# Redesigning a minibinder for SepF, one candidate at a time

A methionine sits at the end of an exposed strand on the cell division protein SepF from Methanococcales, offering a partner both a backbone to pair with and a flexible, greasy side chain to lean on. It marks one edge of the site occupied by our 64-residue minibinder.

The SepF target: MFKKIKKMISGDSLKTSSPVPIEEYVELPVKGYEGLETIKIKVCDLEDFKDATDIAVLTEAGYLVIANTINLERDLDDDYAKILSSLKEKVGKTGGKIVRLCETKVLAVPSNTTIERMVKEETPKIEEE

The starting binder: MRITIFEEDGFIYLRIENPDDPDGVVHWFALDENGGPEFLRPITSKTATFEEAVAEARRLVEEQ

Co-folded model of the target and the binder:
Amino acid sequence: MFKKIKKMISGDSLKTSSPVPIEEYVELPVKGYEGLETIKIKVCDLEDFKDATDIAVLTEAGYLVIANTINLERDLDDDYAKILSSLKEKVGKTGGKIVRLCETKVLAVPSNTTIERMVKEETPKIEEE
Amino acid sequence: MRITIFEEDGFIYLRIENPDDPDGVVHWFALDENGGPEFLRPITSKTATFEEAVAEARRLVEEQ
């Protein structure tokens, strides 16, 4: 994770909420925050099957999870496809889904989430779908 | 909730909104495609546009 953005905002980190509760979303085995005004986001690595299980627990609790797969894709790991399939299956059990953001990142979302991908380069190609 | 994904200049931008939110608050996040994740501060105004979010993200990244 590049700290350059964080460095610009000295003292500010992942969220601008009150001084304490930022760490609260990390303890998702218990149940994350579900308020209407707050978007719960977790960033983590996806390197093994335990990570896939943890991510699925987070999405069941209502978190958006951005998982880095950089160590997974570069390892010539026969488990890469199996780990992603495990994640997809586990997240799908509770109505969520996963989508690939890029070569090194996957987004897992809870149920009741719609996802749309737009390529915005030069011309506004809105309504292609 | 609704998520829109944009790609530009090696970054991925996520626009996140909750249609149940009566204020229509929009949150923007930016991620580096080639490295670790980078985050934008959420914008809590429903007047925030894609262009405003991108401009703010670029200012933050350029300042280091």

That methionine is target M118. The binder's first strand runs alongside target N112 through M118, with binder M1, I3 and I5 making backbone hydrogen bonds. Other strands cover target I39, I41, L64, I66 and L101, and a loop reaches target K105.

All structures and effects on binding here come from a prediction model, so they are informed guesses, not measurements. Each candidate is built on the best design so far, which we call the template. Substitutions always refer to the binder.

## T4R

Binder T4, on the first strand, rests against target M118. Where T4R is made, predicted affinity is preserved. The arginine keeps that contact and adds a salt bridge to target E116. Exposed charge pairs compete with water, which may explain why the template remains unbeaten.

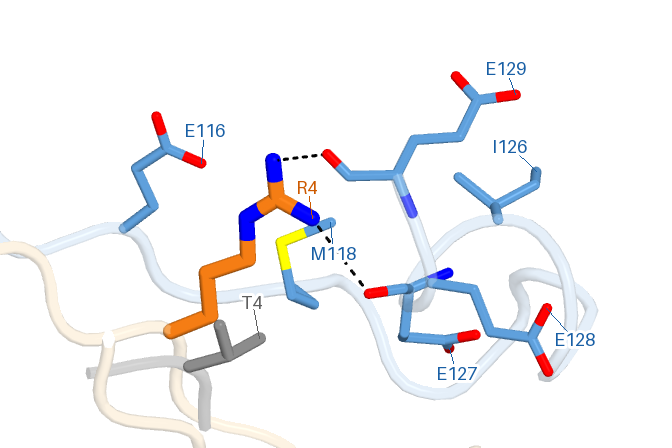
T4R near target E116 and M118, with the old side chain gray, the new one orange and target residues blue. In every panel, a dashed line is a polar contact in that particular model; the description keeps to bonds found in a majority of the models.

## L31F and E63D

Binder L31, on the third strand, lies against target I66 and K105, while helical E63 has no lasting contact. In the model, this pair binds about as tightly as the template. F31 reaches the same partners and D63 stays clear, suggesting that position 31 has room for a ring but little use for one.

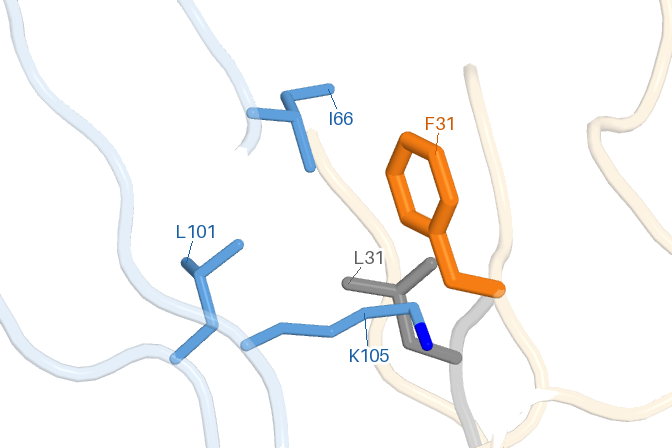
L31F beside target I66, L101 and K105.

## E7Q and V61A

Binder E7 forms a salt bridge with target R117, and V61 sits in the helix without a steady partner. Given E7Q and V61A, the candidate is expected to equal the template. Neutral Q7 only brushes target L101, C102 and R117, and A61 grazes target M1. The salt bridge appears dispensable.

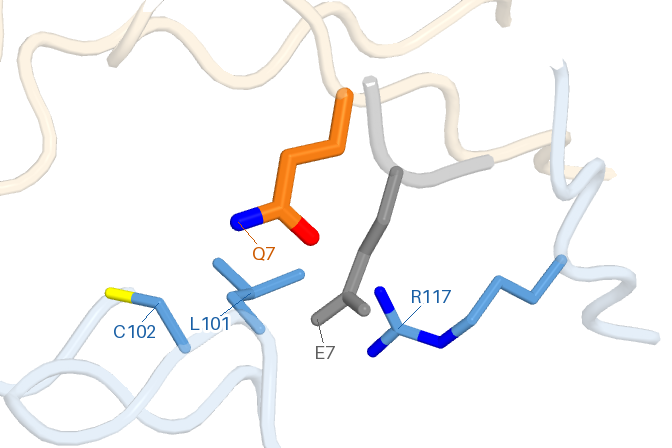
E7Q with target L101, C102 and R117.

## I3Q and E8S

Binder I3 nestles among target L64, L107 and T113 while its backbone pairs with target T114 and E116. Binder E8 just reaches target K120. With both substitutions, predicted affinity slips. The model cannot place this candidate confidently, so there are no new contacts to read. A polar amide in a hydrophobic niche is the likelier culprit, though E8S may contribute.

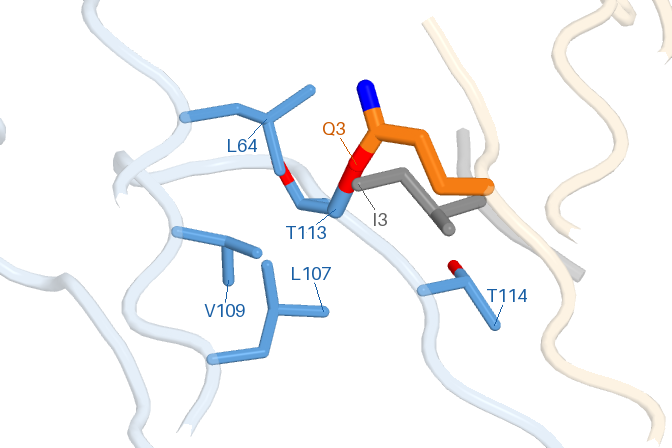
I3Q among target L64, L107, V109 and T113.

## F39K and R41I

Binder F39, in a loop, touches target L14 and V43, and R41 on the fourth strand skims target I9. This candidate is modelled to bind much like the template. K39 only grazes target F2, and I41 finds no regular partner. The phenylalanine's packing seems to count for little.

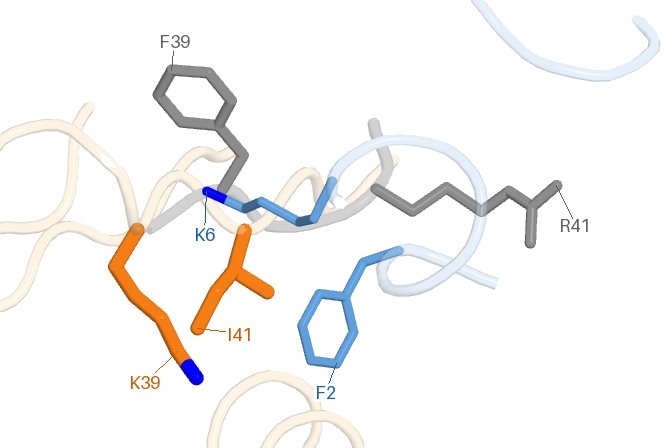
F39K and R41I near target F2 and K6, with the old binder laid onto the new pose.

## N18V and L31V

Binder N18, a loop residue, brushes target L36, and L31 contacts target I66 and K105. Given these two valines, the candidate should match the template in predicted binding. V18 picks up target I39, while the shorter V31 keeps only target K105. Binder E7 also loses its salt bridge as the pose shifts. Gains and losses may cancel, or all may be minor.

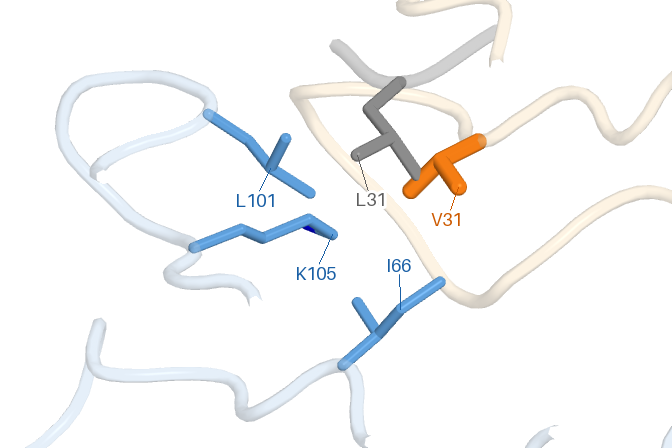
L31V with target I66, L101 and K105.

## I16V and P37A

Binder I16, on the second strand, covers target I39 and L64, and loop residue P37 leans on target V43. Where both are trimmed, computed affinity holds steady. V16 retains both partners, so valine seems large enough here. A37 makes no lasting contact in this pose, while binder F29 gains target I39.

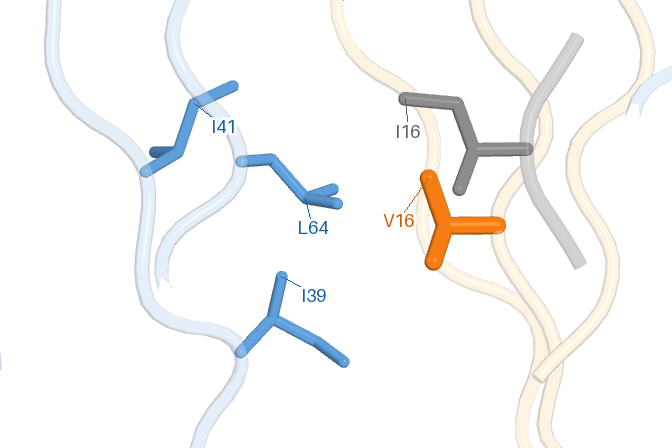
I16V against target I39, I41 and L64.

## L60I

Binder L60 belongs to the helix and has no steady contact with SepF. The isoleucine version is predicted to bind just like the template. I60 also stays off the target, as suits a conservative swap away from the interface. The starting design is still the template.

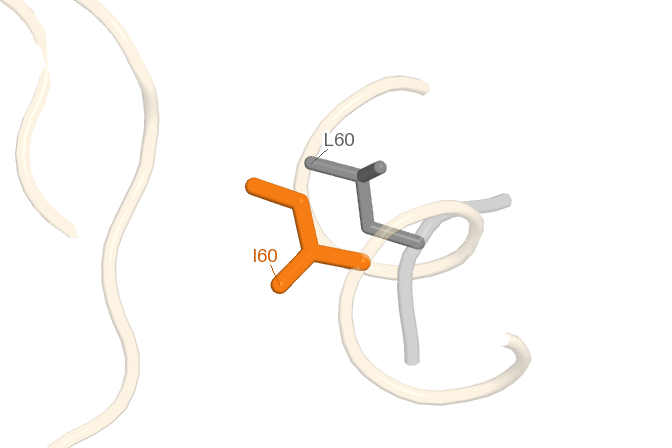
L60I with the old binder laid onto the new pose and no target residue close enough to draw.

## F6Y and P42Y

Binder F6 rests on target M118, and P42, on the fourth strand, has no regular partner. Given two tyrosines, the candidate is expected to surpass the template, and it takes over that role. Y6 preserves the ring-on-methionine contact, and Y42 lightly touches target Y25. These contacts hardly explain the gain. Removing proline may help the strand by restoring a backbone NH, but neither substitution is tested alone.

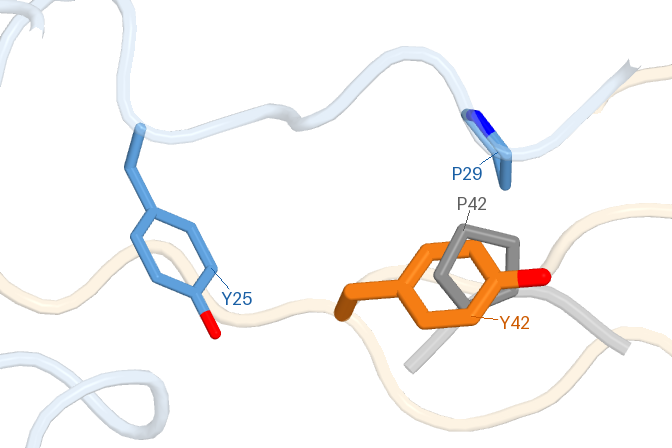
P42Y near target Y25 and P29, with the old binder laid onto the new pose.

## L14A and E38P

Binder L14, on the second strand, grazes target I66 and L101, while E38 in the loop lies against target F2. With this pair, predicted affinity drops. A14 loses touch with SepF, and P38 moves onto target V43. Alanine could leave a gap between the proteins, or proline could constrain the loop awkwardly.

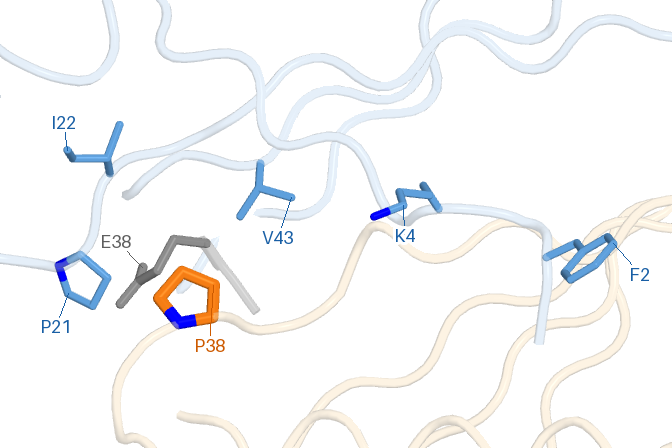
E38P with target F2, P21, I22 and V43.

## E38D and Y42F

Binder E38 contacts target F2, and Y42 brushes target Y25. The modelled binding of this candidate is on a par with the template's. D38 just reaches target I9, F42 has no steady partner, and binder L14 settles onto target L101. Neither the longer acid nor the tyrosine hydroxyl looks essential, and both stay.

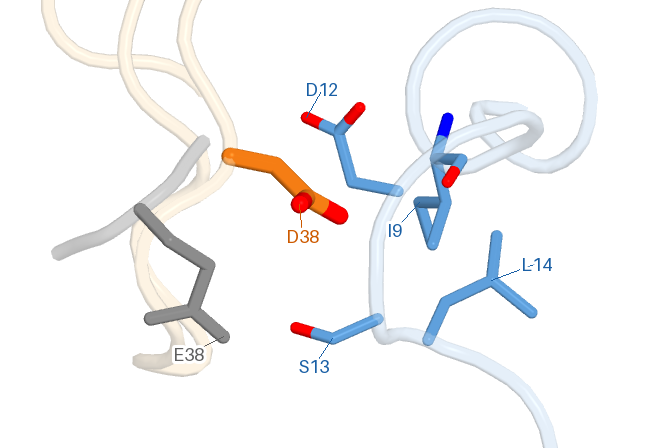
E38D near target I9, D12, S13 and L14, with the old binder laid onto the new pose.

## N18R and G35E

Binder N18 skims target L36 and E37, and the backbone of G35 hydrogen-bonds to target K105. Given N18R and G35E, the candidate is expected to fall short of the template. R18 lands on target I39, but E35 only grazes target Y25. Binder positions 32 and 35 both lose their hydrogen bonds to target K105, despite new bonds elsewhere to target K42. Glycine may permit a loop shape that glutamate resists, although R18 could share the blame.

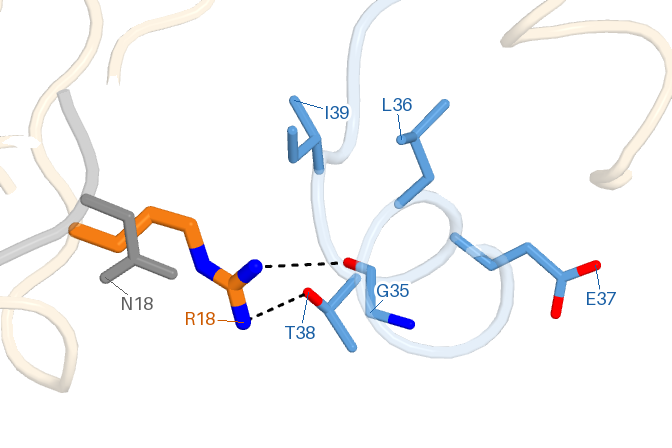
N18R beside target L36, E37, T38 and I39.

## G36P and F39K

Binder G36 lightly touches target N68 and K105, and F39 has no steady contact in the current template. Where these substitutions are made, predicted affinity climbs, giving us a new template. P36 merely brushes target K105 and K39 has no regular partner, so direct contacts offer little explanation. Proline may stiffen the loop usefully. F39K was neutral earlier, but with a different companion and template, so credit remains shared.

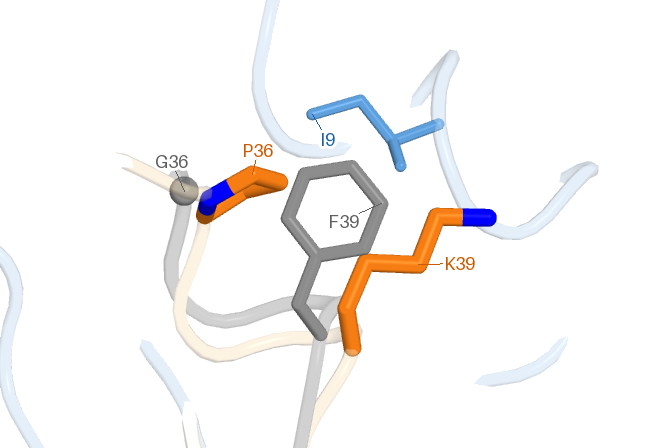
F39K and G36P near target I9, with the old binder laid onto the new pose.

## Y6W and V25Y

Binder Y6 sits on target M118, and V25, in a loop, grazes target Y33. This bulkier candidate is predicted to bind far more loosely than the template. W6 still meets target M118, but Y25 has no lasting contact. Binder I5 loses target R117, and E38 loses target V43. Either large ring might push the binder out of its preferred fit.

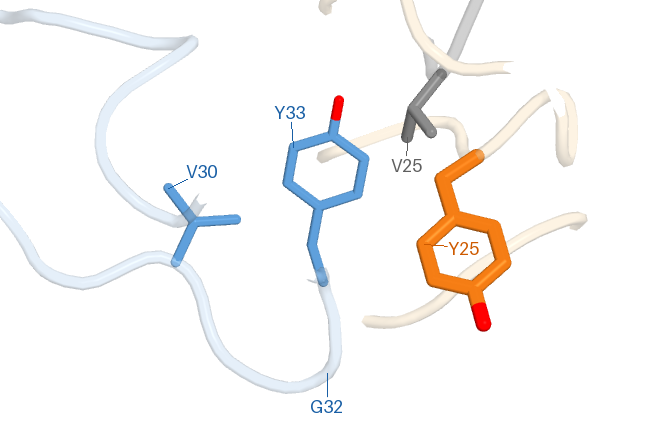
V25Y with target V30, G32 and Y33.

## Y6E and H27F

Binder Y6 leans on target M118, and H27, on the third strand, on target I39. Given Y6E and H27F, the candidate is expected to fall well short of the template. E6 keeps its partner and F27 adds target L28, while binder E38 and L40 come off target V43 and I41, respectively. Glutamate is probably a poorer cover for methionine than an aromatic ring, but F27 could also be displacing the binder.

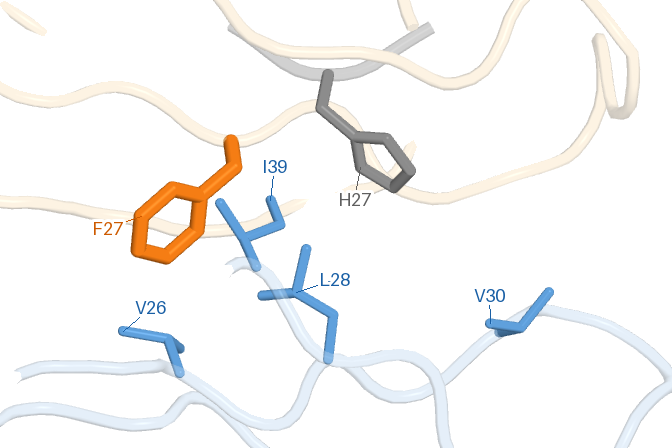
H27F among target V26, L28, V30 and I39.

## P37A

Binder P37 now contacts target V43, I66, N68 and K105. Where it becomes alanine, computed affinity rises, and the substitution joins the template. A37 still packs against target V43, I66 and K105, and its backbone hydrogen-bonds to target N68, as does binder E38. Alanine has the backbone NH that proline lacks, a plausible source of the gain. P37A was neutral alongside I16V, so the benefit may depend on the loop's newer position beside target N68.

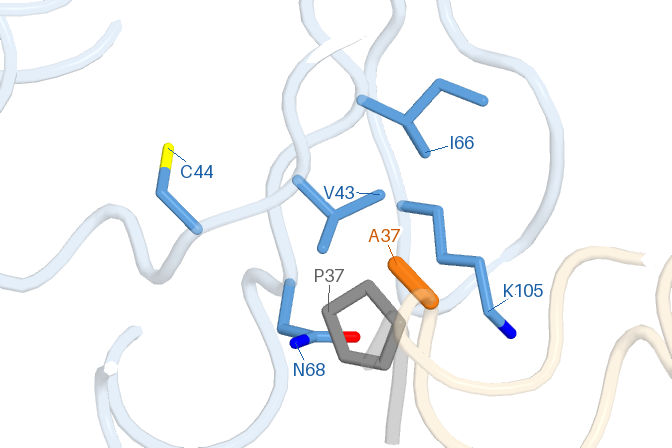
P37A with target V43, I66, N68 and K105.

## E8D and F29K

Binder E8 has no steady partner, and F29, on the third strand, covers target I41. In the model, this candidate binds much more weakly than the template. D8 gains a salt bridge to target K120 and K29 lies across target I41 and I66, while binder L40 loses both isoleucines. Putting a charge on this hydrophobic patch probably costs more than the salt bridge returns.

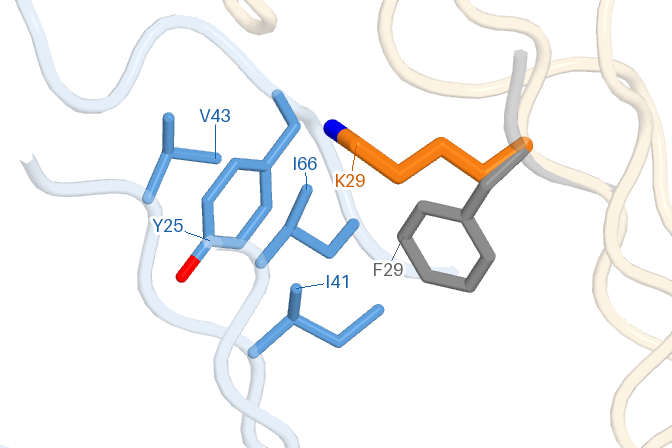
F29K near target I41, V43 and I66, with the old binder laid onto the new pose.

## E8K and E33K

Binder E8 remains without a regular contact, while E33 touches target C102 and makes backbone hydrogen bonds to target T104 and K105. Given two lysines, the candidate is expected to outperform the template, and both are kept. K8 has no steady partner, and K33 retains target C102 and K105 but not T104. The contacts do not explain the gain; the change in overall charge may play a part.

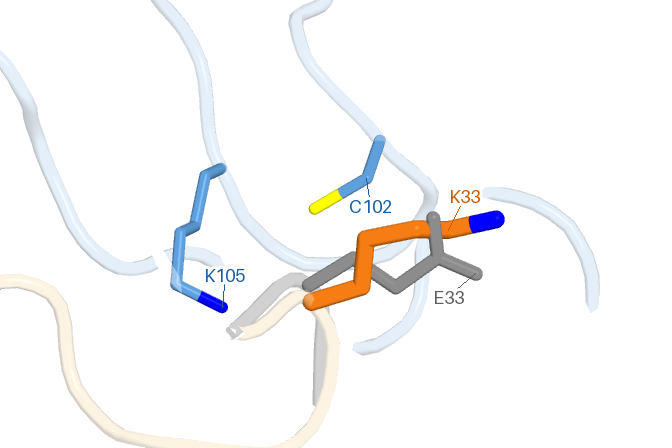
E33K beside target C102 and K105, with the old binder laid onto the new pose.

## The resulting design

The best design overall carries F6Y, E8K, E33K, G36P, P37A, F39K and P42Y. It is predicted to bind far better than the start, with a confidently modelled interface.

Its sequence: MRITIYEKDGFIYLRIENPDDPDGVVHWFALDKNGPAEKLRYITSKTATFEEAVAEARRLVEEQ

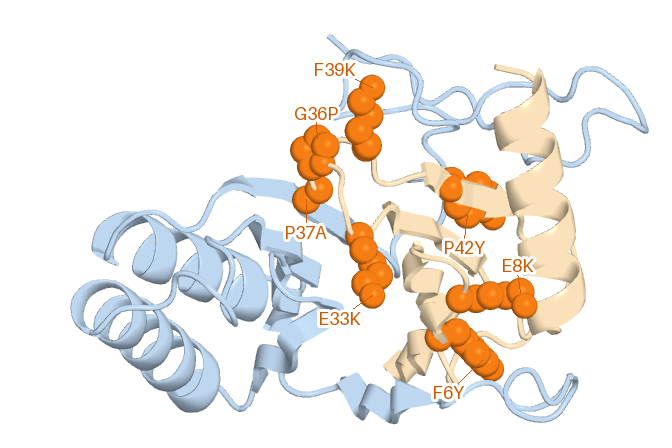
The final complex, with the target pale blue, the binder pale orange and side chains that differ from the start as orange spheres.

## What SepF wants from a binder

The predictions favor a strand that pairs with target N112 through M118 and presents hydrophobic side chains: binder M1 and I3 toward target L64, and I5 toward target L101 and I115. Phenylalanine or tyrosine at binder position 6 suits target M118. Salt bridges along this edge appear optional.

They also favor nonpolar cover for target I39, I41 and I66, supplied by binder I16, F29 and L40, with H27 meeting target Y33, L36 and I39. In the loop, backbone bonds to target K105 and N68 seem valuable, with glycine at binder position 35 and alanine at 37, following P36. The clearest single lesson is that alanine, the only substitution predicted to help by itself.

The computed losses argue against polar or charged residues at binder positions 3 and 29, replacing G35, and shrinking L14 while putting proline at 38. They also warn against tryptophan or glutamate at 6 together with new rings at 25 or 27, respectively. Each warning comes from a paired substitution, so the individual culprits remain inferences.